Side-chain replacements in a nanobody modelled against a Bacteroidota HMA domain-containing protein

The starting design was a 124-residue nanobody (VHH), placed with its CDR2 and CDR3 loops against a largely acidic face of an HMA domain-containing protein from Bacteroidota. All structures and effects described here came from computation, and none was measured in an experiment. Residues are numbered sequentially along each chain, not by an antibody scheme.

Target sequence: MIEVFKTNVREASASIILVQKLLEHYPKSRISFDLEDCDRILRIEQKDVCPKKVSSVLAELGYFCEVLED

Starting nanobody: QVQLQESGGGLVQAGGSLRLSCAASGRTFSIEVMGWFRQAPGKEREFVAAIRLLRGSTYDADSVKGRFAISRDNAKNTVYLQMNSLKPEDTAVYYCAASKPYRLSRREEDYDYWGQGTQVTVSS

Modelled complex:
Amino acid sequence: MIEVFKTNVREASASIILVQKLLEHYPKSRISFDLEDCDRILRIEQKDVCPKKVSSVLAELGYFCEVLED
Amino acid sequence: QVQLQESGGGLVQAGGSLRLSCAASGRTFSIEVMGWFRQAPGKEREFVAAIRLLRGSTYDADSVKGRFAISRDNAKNTVYLQMNSLKPEDTAVYYCAASKPYRLSRREEDYDYWGQGTQVTVSS
């Protein structure tokens, strides 16, 4: 299962920090940002990802995120 | 492989409307994004609009925002570009493009497949 989120993350340094924080919650997942994407997407490859938890993690550093529904 | 065929180009008066279509055939399950680029005589090819085929999110170039709208019909493996309020500066060859990676991209080098192009001419 891959969950994809639209974000307002612009800096690679911020994306690295956010990936590390998200790995604390989803340690077995593959997590990546694509800052070249028009929506600066965040991808999380794992079952049972909680969108509210992901949004909470990003919000702690002042970033927006919104799940892209299938 | 994927083949892309554009249609719907032609001559239209300024202020008019035109709808371009791009039908994808072949291994269409492998593509994630489709988009439109255009190239006016003597200019570099420029991004117009793109859409994620599965999720439907879109992105439009600033030069066409509010006037052009990209959409898709997945049952027909077709994307459309609705062009309204056309201006003479919209005159160009319009190219359909498709990419395998999920990235919604404005860069032509991120697109794997290209159509032959369709001419749009907007007269004053």

In CDR2, Arg52 formed salt bridges with target Asp37 and Asp39, and Tyr59 rested on target Cys38. Binder Arg55 lay along the target's Val4 and Leu68, hydrogen-bonding to the Leu68 backbone and pairing with Asp70. In CDR3, Tyr102 met the target strand residue Ile41, while Arg103 lay across target Asp34, Glu36 and Asp37 and bridged to Asp34. The backbone of binder Leu104 hydrogen-bonded to target Asp37 and to the backbone of Cys38, a residue against which both Leu104 and Arg106 also rested. Each step altered the best design so far, termed the incumbent, and was compared with it.

Step 1. Following Arg55Thr/Ser57Leu, the complex was predicted to be less stable, and the variant could not be placed reliably. Threonine was probably too short to replace Arg55's bonds to target Leu68 and Asp70. Binder Ser57 had only grazed target Asp39, but leucine beside that charge may also have contributed.

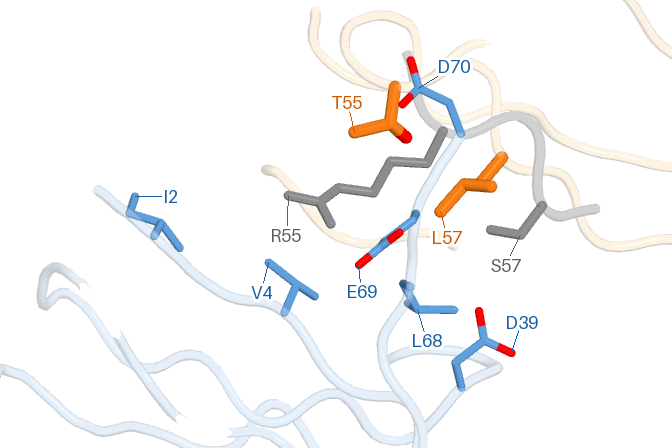
Arg55Thr/Ser57Leu near target Val4, Asp39, Leu68 and Asp70, with old side chains in gray, new ones in orange and target residues in blue. Each close-up shows one of several predicted models, with close polar atoms joined by dashes; the text follows the consensus of the predictions, so the two can differ.

Step 2. If the binder took on Arg55Tyr/Tyr102Leu/Leu104Asp, its engagement was expected to be impaired. No dependable binding mode emerged. Three contact residues changed together, but Asp104 was a plausible liability, since it brought negative charge to the target's acidic Asp37–Asp39 loop.

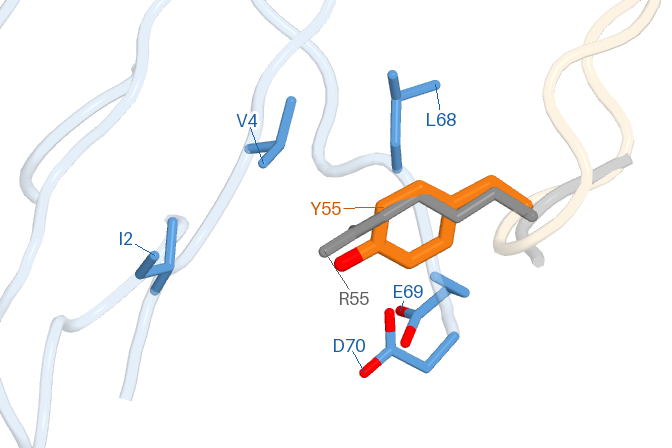
Arg55Tyr, with the variant laid onto the earlier pose, near target Val4, Leu68, Glu69 and Asp70.

Step 3. Adding Arg52Asn/Leu104Arg was predicted to weaken binding, and left the binder's position uncertain. Neutral asparagine could not reproduce Arg52's salt bridges to target Asp37 and Asp39. Arginine at 104 evidently did not compensate, and may have fitted against target Cys38 less well than leucine.

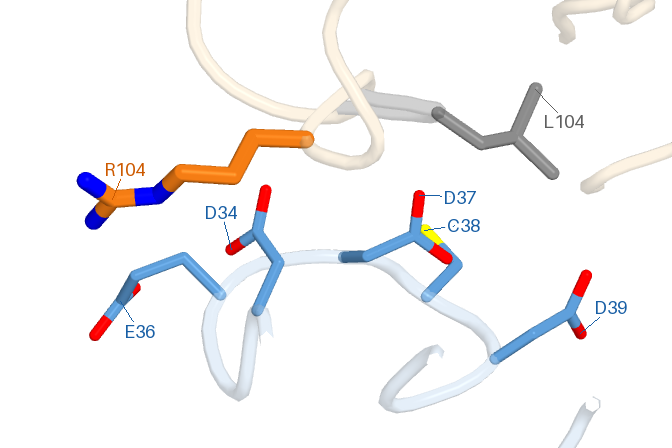
Leu104Arg, with the variant laid onto the earlier pose, beside target Asp37, Cys38 and Asp39.

Step 4. The Tyr102Leu variant was predicted to bind on par with the incumbent and was not retained. Tyrosine had rested on target Ile41, whereas leucine only brushed target Val4, Asp34, Asp37, Ile41 and Arg43. Binder Arg52 gained contact with target Leu68, and Arg103 a salt bridge to target Glu36, perhaps offsetting the looser fit.

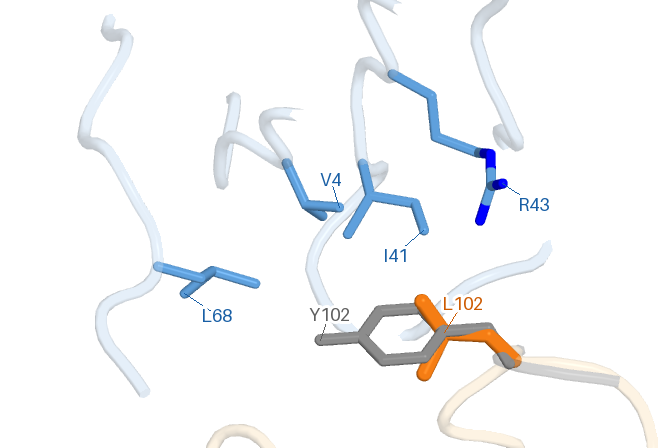
Tyr102Leu among target Val4, Ile41, Arg43 and Leu68.

Step 5. Modelling suggested that, upon Arg55Gly, the binder lost affinity, with no well-defined placement. Glycine removed the side chain that had reached target Val4, Leu68 and Asp70, and probably loosened the loop as well. This lone replacement marked position 55 as an important support.

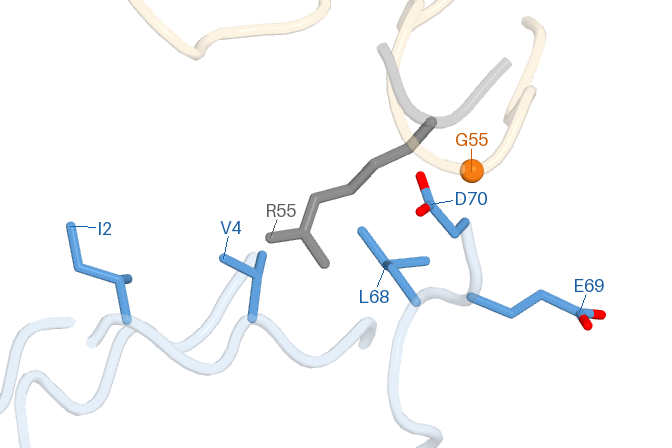
Arg55Gly near target Val4, Leu68 and Asp70.

Step 6. Following Arg55Tyr/Pro101Lys, the modelled complex was more stable, and this variant became the incumbent. Tyr55 gave up arginine's hydrogen bond and salt bridge but lay against target Leu68, Glu69 and Asp70, and binder Leu54 now also met Asp70. Position 101 made no lasting contact before or after, although lysine could have favored the acidic surface or altered CDR3's shape. The credit could not be divided.

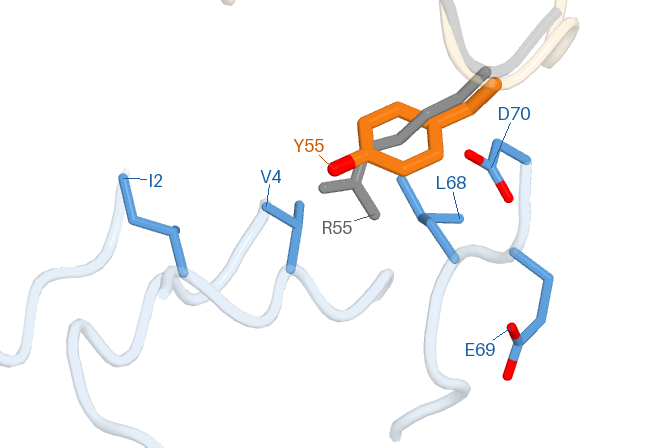
Arg55Tyr beside target Leu68, Glu69 and Asp70.

Step 7. If the binder took on Phe29Ser/Leu54Ile/Tyr55Arg, its engagement was expected to be preserved, so the incumbent stood. Arg55 met target Val4 and recovered its bonds to the Leu68 backbone and Asp70, while Ile54 only skimmed Asp70. Position 29, in CDR1, made no steady contact either way. Arginine and tyrosine thus both appeared workable at 55.

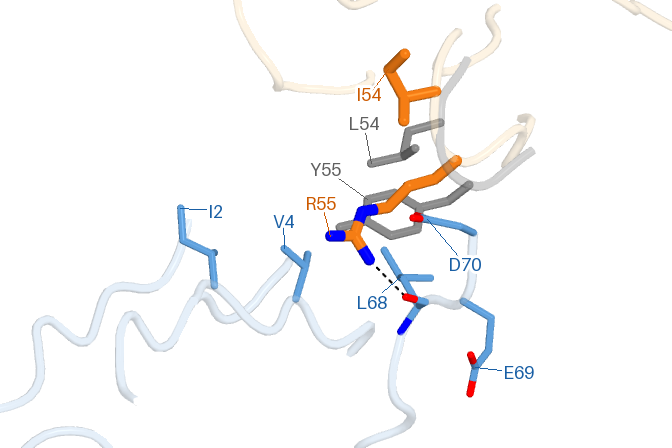
Tyr55Arg and Leu54Ile near target Val4, Leu68 and Asp70.

Step 8. Adding Glu32Pro/Tyr55Arg was predicted to make binding much weaker, and no credible arrangement was found. Because Arg55 had been tolerated in step 7, suspicion fell on the proline. Binder Glu32 had no steady target contact, so any harm was presumably indirect, through distortion of the CDR1 backbone.

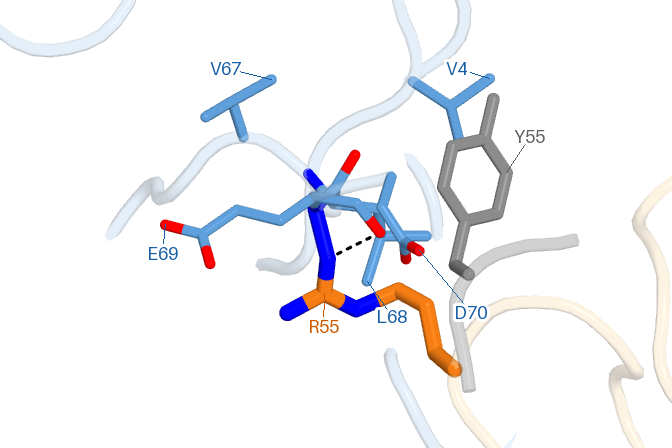
Tyr55Arg near target Val4, Leu68, Glu69 and Asp70.

Step 9. The Leu54Phe/Tyr102Lys variant was predicted to bind far more weakly than the incumbent and had no settled position. In the incumbent, Tyr102 leaned on target Arg43, where lysine would bring like charges together. Phenylalanine may also have crowded target Asp70, which Leu54 had contacted.

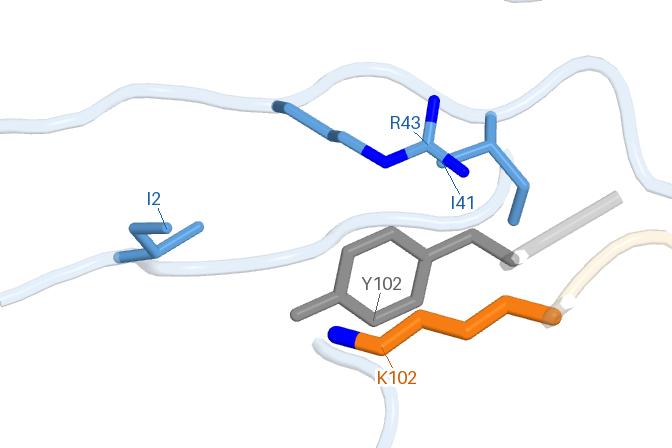
Tyr102Lys near target Ile2, Ile41 and Arg43.

Step 10. Modelling suggested that, upon Arg107Lys, the binder retained its affinity. Either side chain of this CDR3 position formed a salt bridge with target Glu36, so a positive charge seemed sufficient. The incumbent was kept.

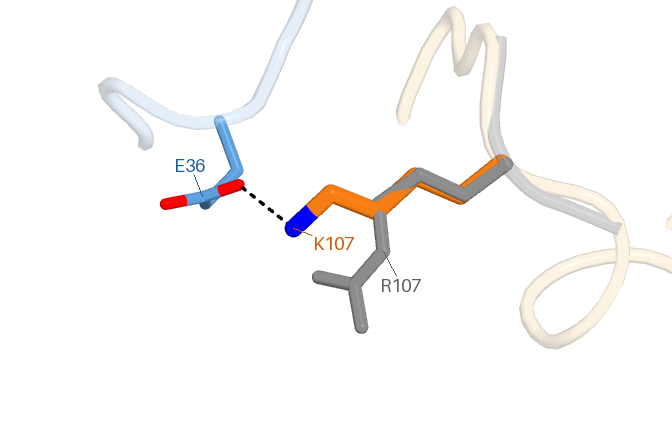
Arg107Lys beside target Glu36.

Step 11. Following Tyr55Phe, the complex was computed to be less stable, and its geometry became uncertain. Only a hydroxyl group was removed. Although no hydrogen bond had been identified for Tyr55, its polar tip probably suited target Glu69 and Asp70 better than a wholly nonpolar ring.

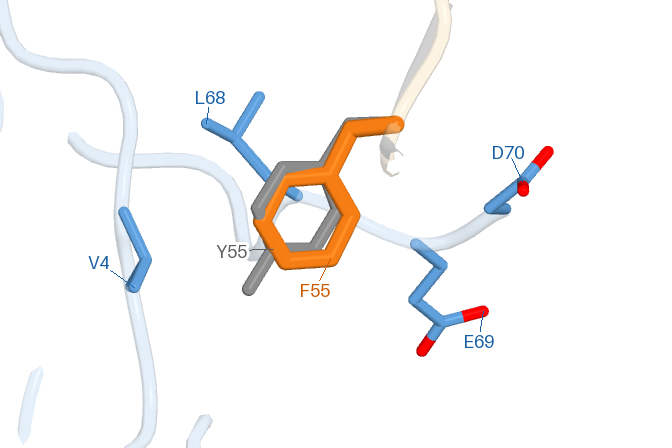
Tyr55Phe near target Leu68, Glu69 and Asp70.

Step 12. If the binder took on Tyr55Trp, its engagement was expected to be impaired. Tryptophan kept the contacts with target Leu68, Glu69 and Asp70 and added Val4, so the contacts did not explain the loss. Covering more surface was not in itself an advantage.

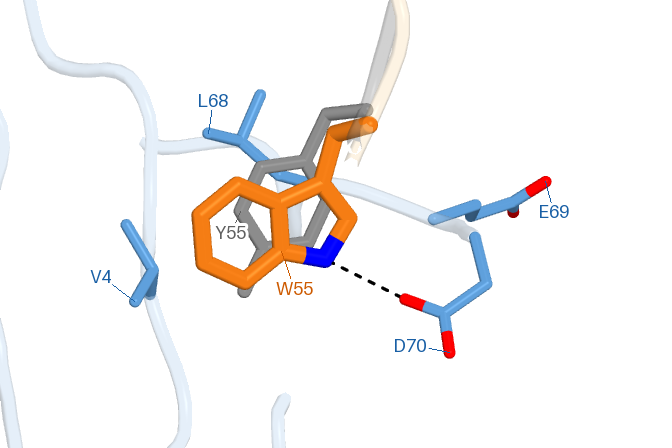
Tyr55Trp against target Val4, Leu68, Glu69 and Asp70.

Step 13. Adding Leu54Ile/Arg106Tyr/Arg107Lys was predicted to leave binding about the same, and the variant was set aside. Contacts from these positions to target Asp70, Cys38 and Glu36, respectively, all became marginal, and the salt bridge from 107 disappeared. This tolerance suggested that they were secondary contacts.

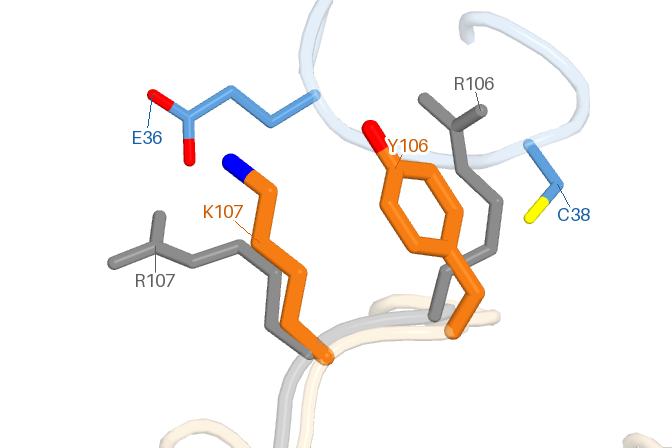
Arg106Tyr and Arg107Lys near target Cys38 and Glu36.

Step 14. The Tyr102Arg/Arg103Thr/Leu104His variant was predicted to bind much more weakly than the incumbent, and could not be positioned with confidence. Threonine removed Arg103's salt bridges to target Asp34 and Glu36, and Arg102 introduced positive charge near target Arg43. Histidine may have disturbed the backbone bonds from 104 to target Asp37 and Cys38. Any of these could have contributed.

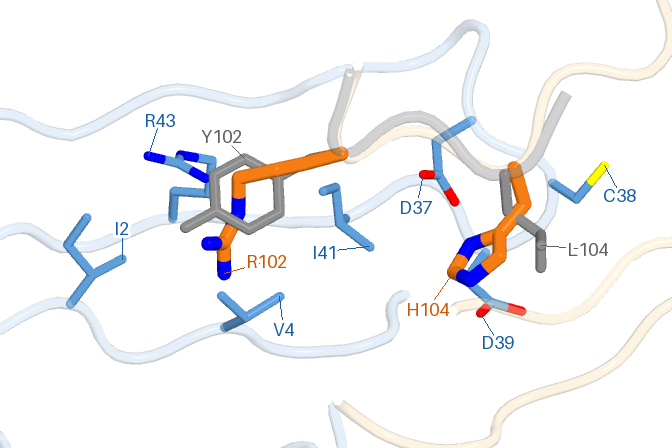
Leu104His and Tyr102Arg, with the variant laid onto the earlier pose, near target Asp37, Cys38, Ile41 and Arg43.

Step 15. Modelling suggested that, upon Tyr102Leu, the binder gained considerable affinity, and the variant became the incumbent. Whereas tyrosine had leaned on target Arg43, leucine settled against the nonpolar strand residues Val4 and Ile41. The same replacement had been neutral in step 4, so its benefit apparently depended on Tyr55, Lys101 or both, which may have let leucine seat more fully.

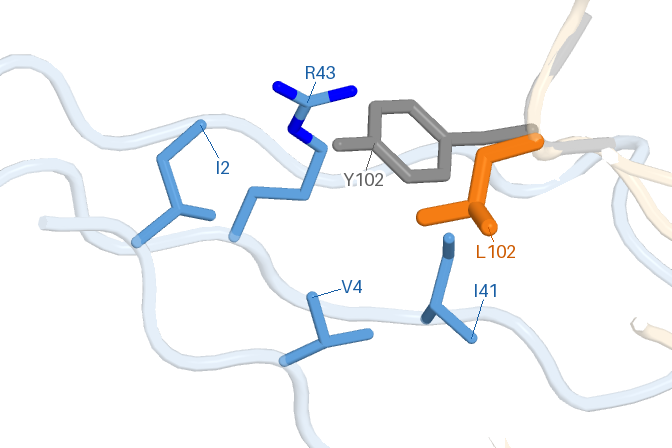
Tyr102Leu among target Val4, Ile41 and Arg43.

Step 16. Following Arg52Ser/Leu54Pro/Ser105Asn, the complex was predicted to be far less stable, with no reliable binding mode. Serine could not maintain Arg52's salt bridges to target Asp37 and Asp39 or its contact with Leu68. Proline, replacing a leucine that met target Asp70, may have bent CDR2, while Ser105 had only grazed target Cys38. As in step 3, the loss of Arg52 was suspect but not isolated.

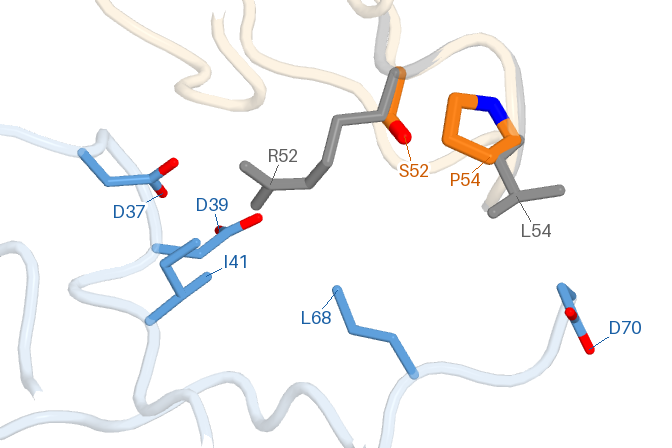
Arg52Ser and Leu54Pro, with the variant laid onto the earlier pose, near target Asp37, Asp39, Leu68 and Asp70.

Step 17. If the binder took on Arg107Lys, now alongside Leu102, its engagement was expected to be preserved. Lysine again kept the salt bridge to target Glu36, and the incumbent was unchanged.

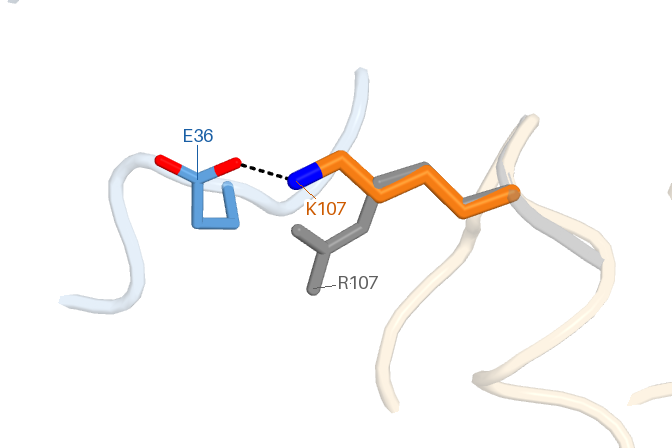
Arg107Lys next to target Glu36.

Step 18. Adding Phe29Ser/Leu54Ser/Arg107Lys was predicted to make binding tighter, and the variant became the incumbent. Lys107 still paired with target Glu36, Ser54 only skimmed target Asp70, and position 29 still made no steady contact. Binder Arg52 lost its contact with target Leu68, and binder Asp110 came close to the like-charged Glu36, so the contacts did not account for the gain. Since Arg107Lys alone had been neutral, one or both serines probably mattered; a small polar residue at 54 might suit Asp70 better than leucine.

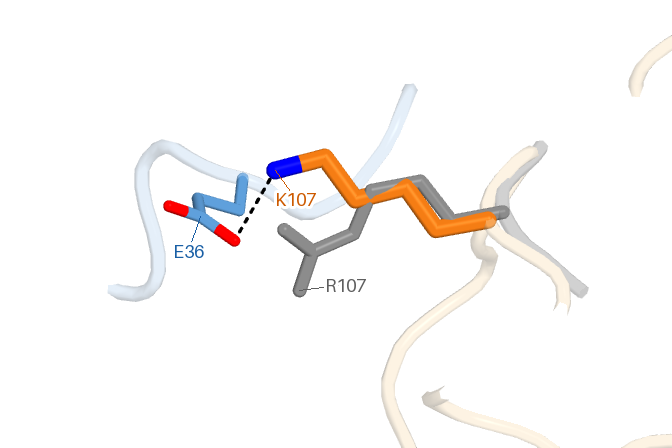
Arg107Lys with target Glu36.

The design from step 18 was the best overall. It carried Phe29Ser/Leu54Ser/Arg55Tyr/Pro101Lys/Tyr102Leu/Arg107Lys, had a confidently modelled interface, and was predicted to bind far better than the starting design.

Final nanobody: QVQLQESGGGLVQAGGSLRLSCAASGRTSSIEVMGWFRQAPGKEREFVAAIRLSYGSTYDADSVKGRFAISRDNAKNTVYLQMNSLKPEDTAVYYCAASKKLRLSRKEEDYDYWGQGTQVTVSS

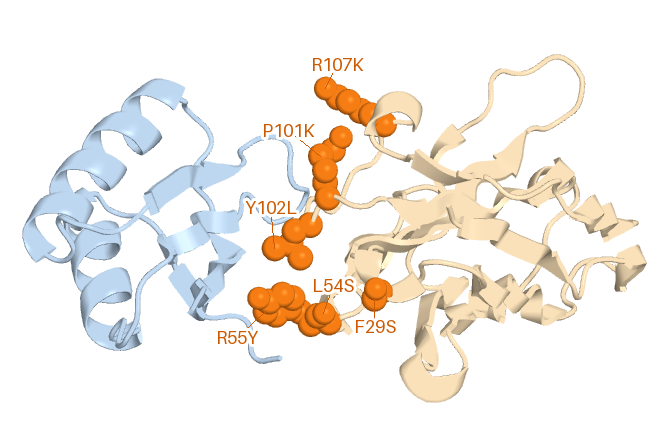
The whole final complex, with the target in pale blue, the binder in pale orange and side chains that differ from the start as orange spheres.

Overall, the predictions favored a binder that met the target's acidic Asp34–Asp39 stretch with positive charge: Arg52 for Asp37 and Asp39, Arg103 for Asp34 and Glu36, and, less critically, arginine or lysine at 107 for Glu36. Binder Leu104 supplied backbone hydrogen bonds to that loop and joined Tyr59 and Arg106 around target Cys38. Every variant altering 52, 103 or 104 fared worse, though always with other replacements present.

At binder position 102, the predictions favored leucine against target Val4 and Ile41 once Tyr55 and Lys101 were in place. At 55, they favored a long side chain with a polar tip, tyrosine or arginine, spanning target Val4 and Leu68–Asp70; glycine, phenylalanine and tryptophan each did worse. Position 54 accepted leucine, isoleucine or serine. On the weaker evidence of combined replacements, the predictions also argued against positive charge at 102, charged residues or histidine at 104, phenylalanine at 54, and proline at 32 or 54.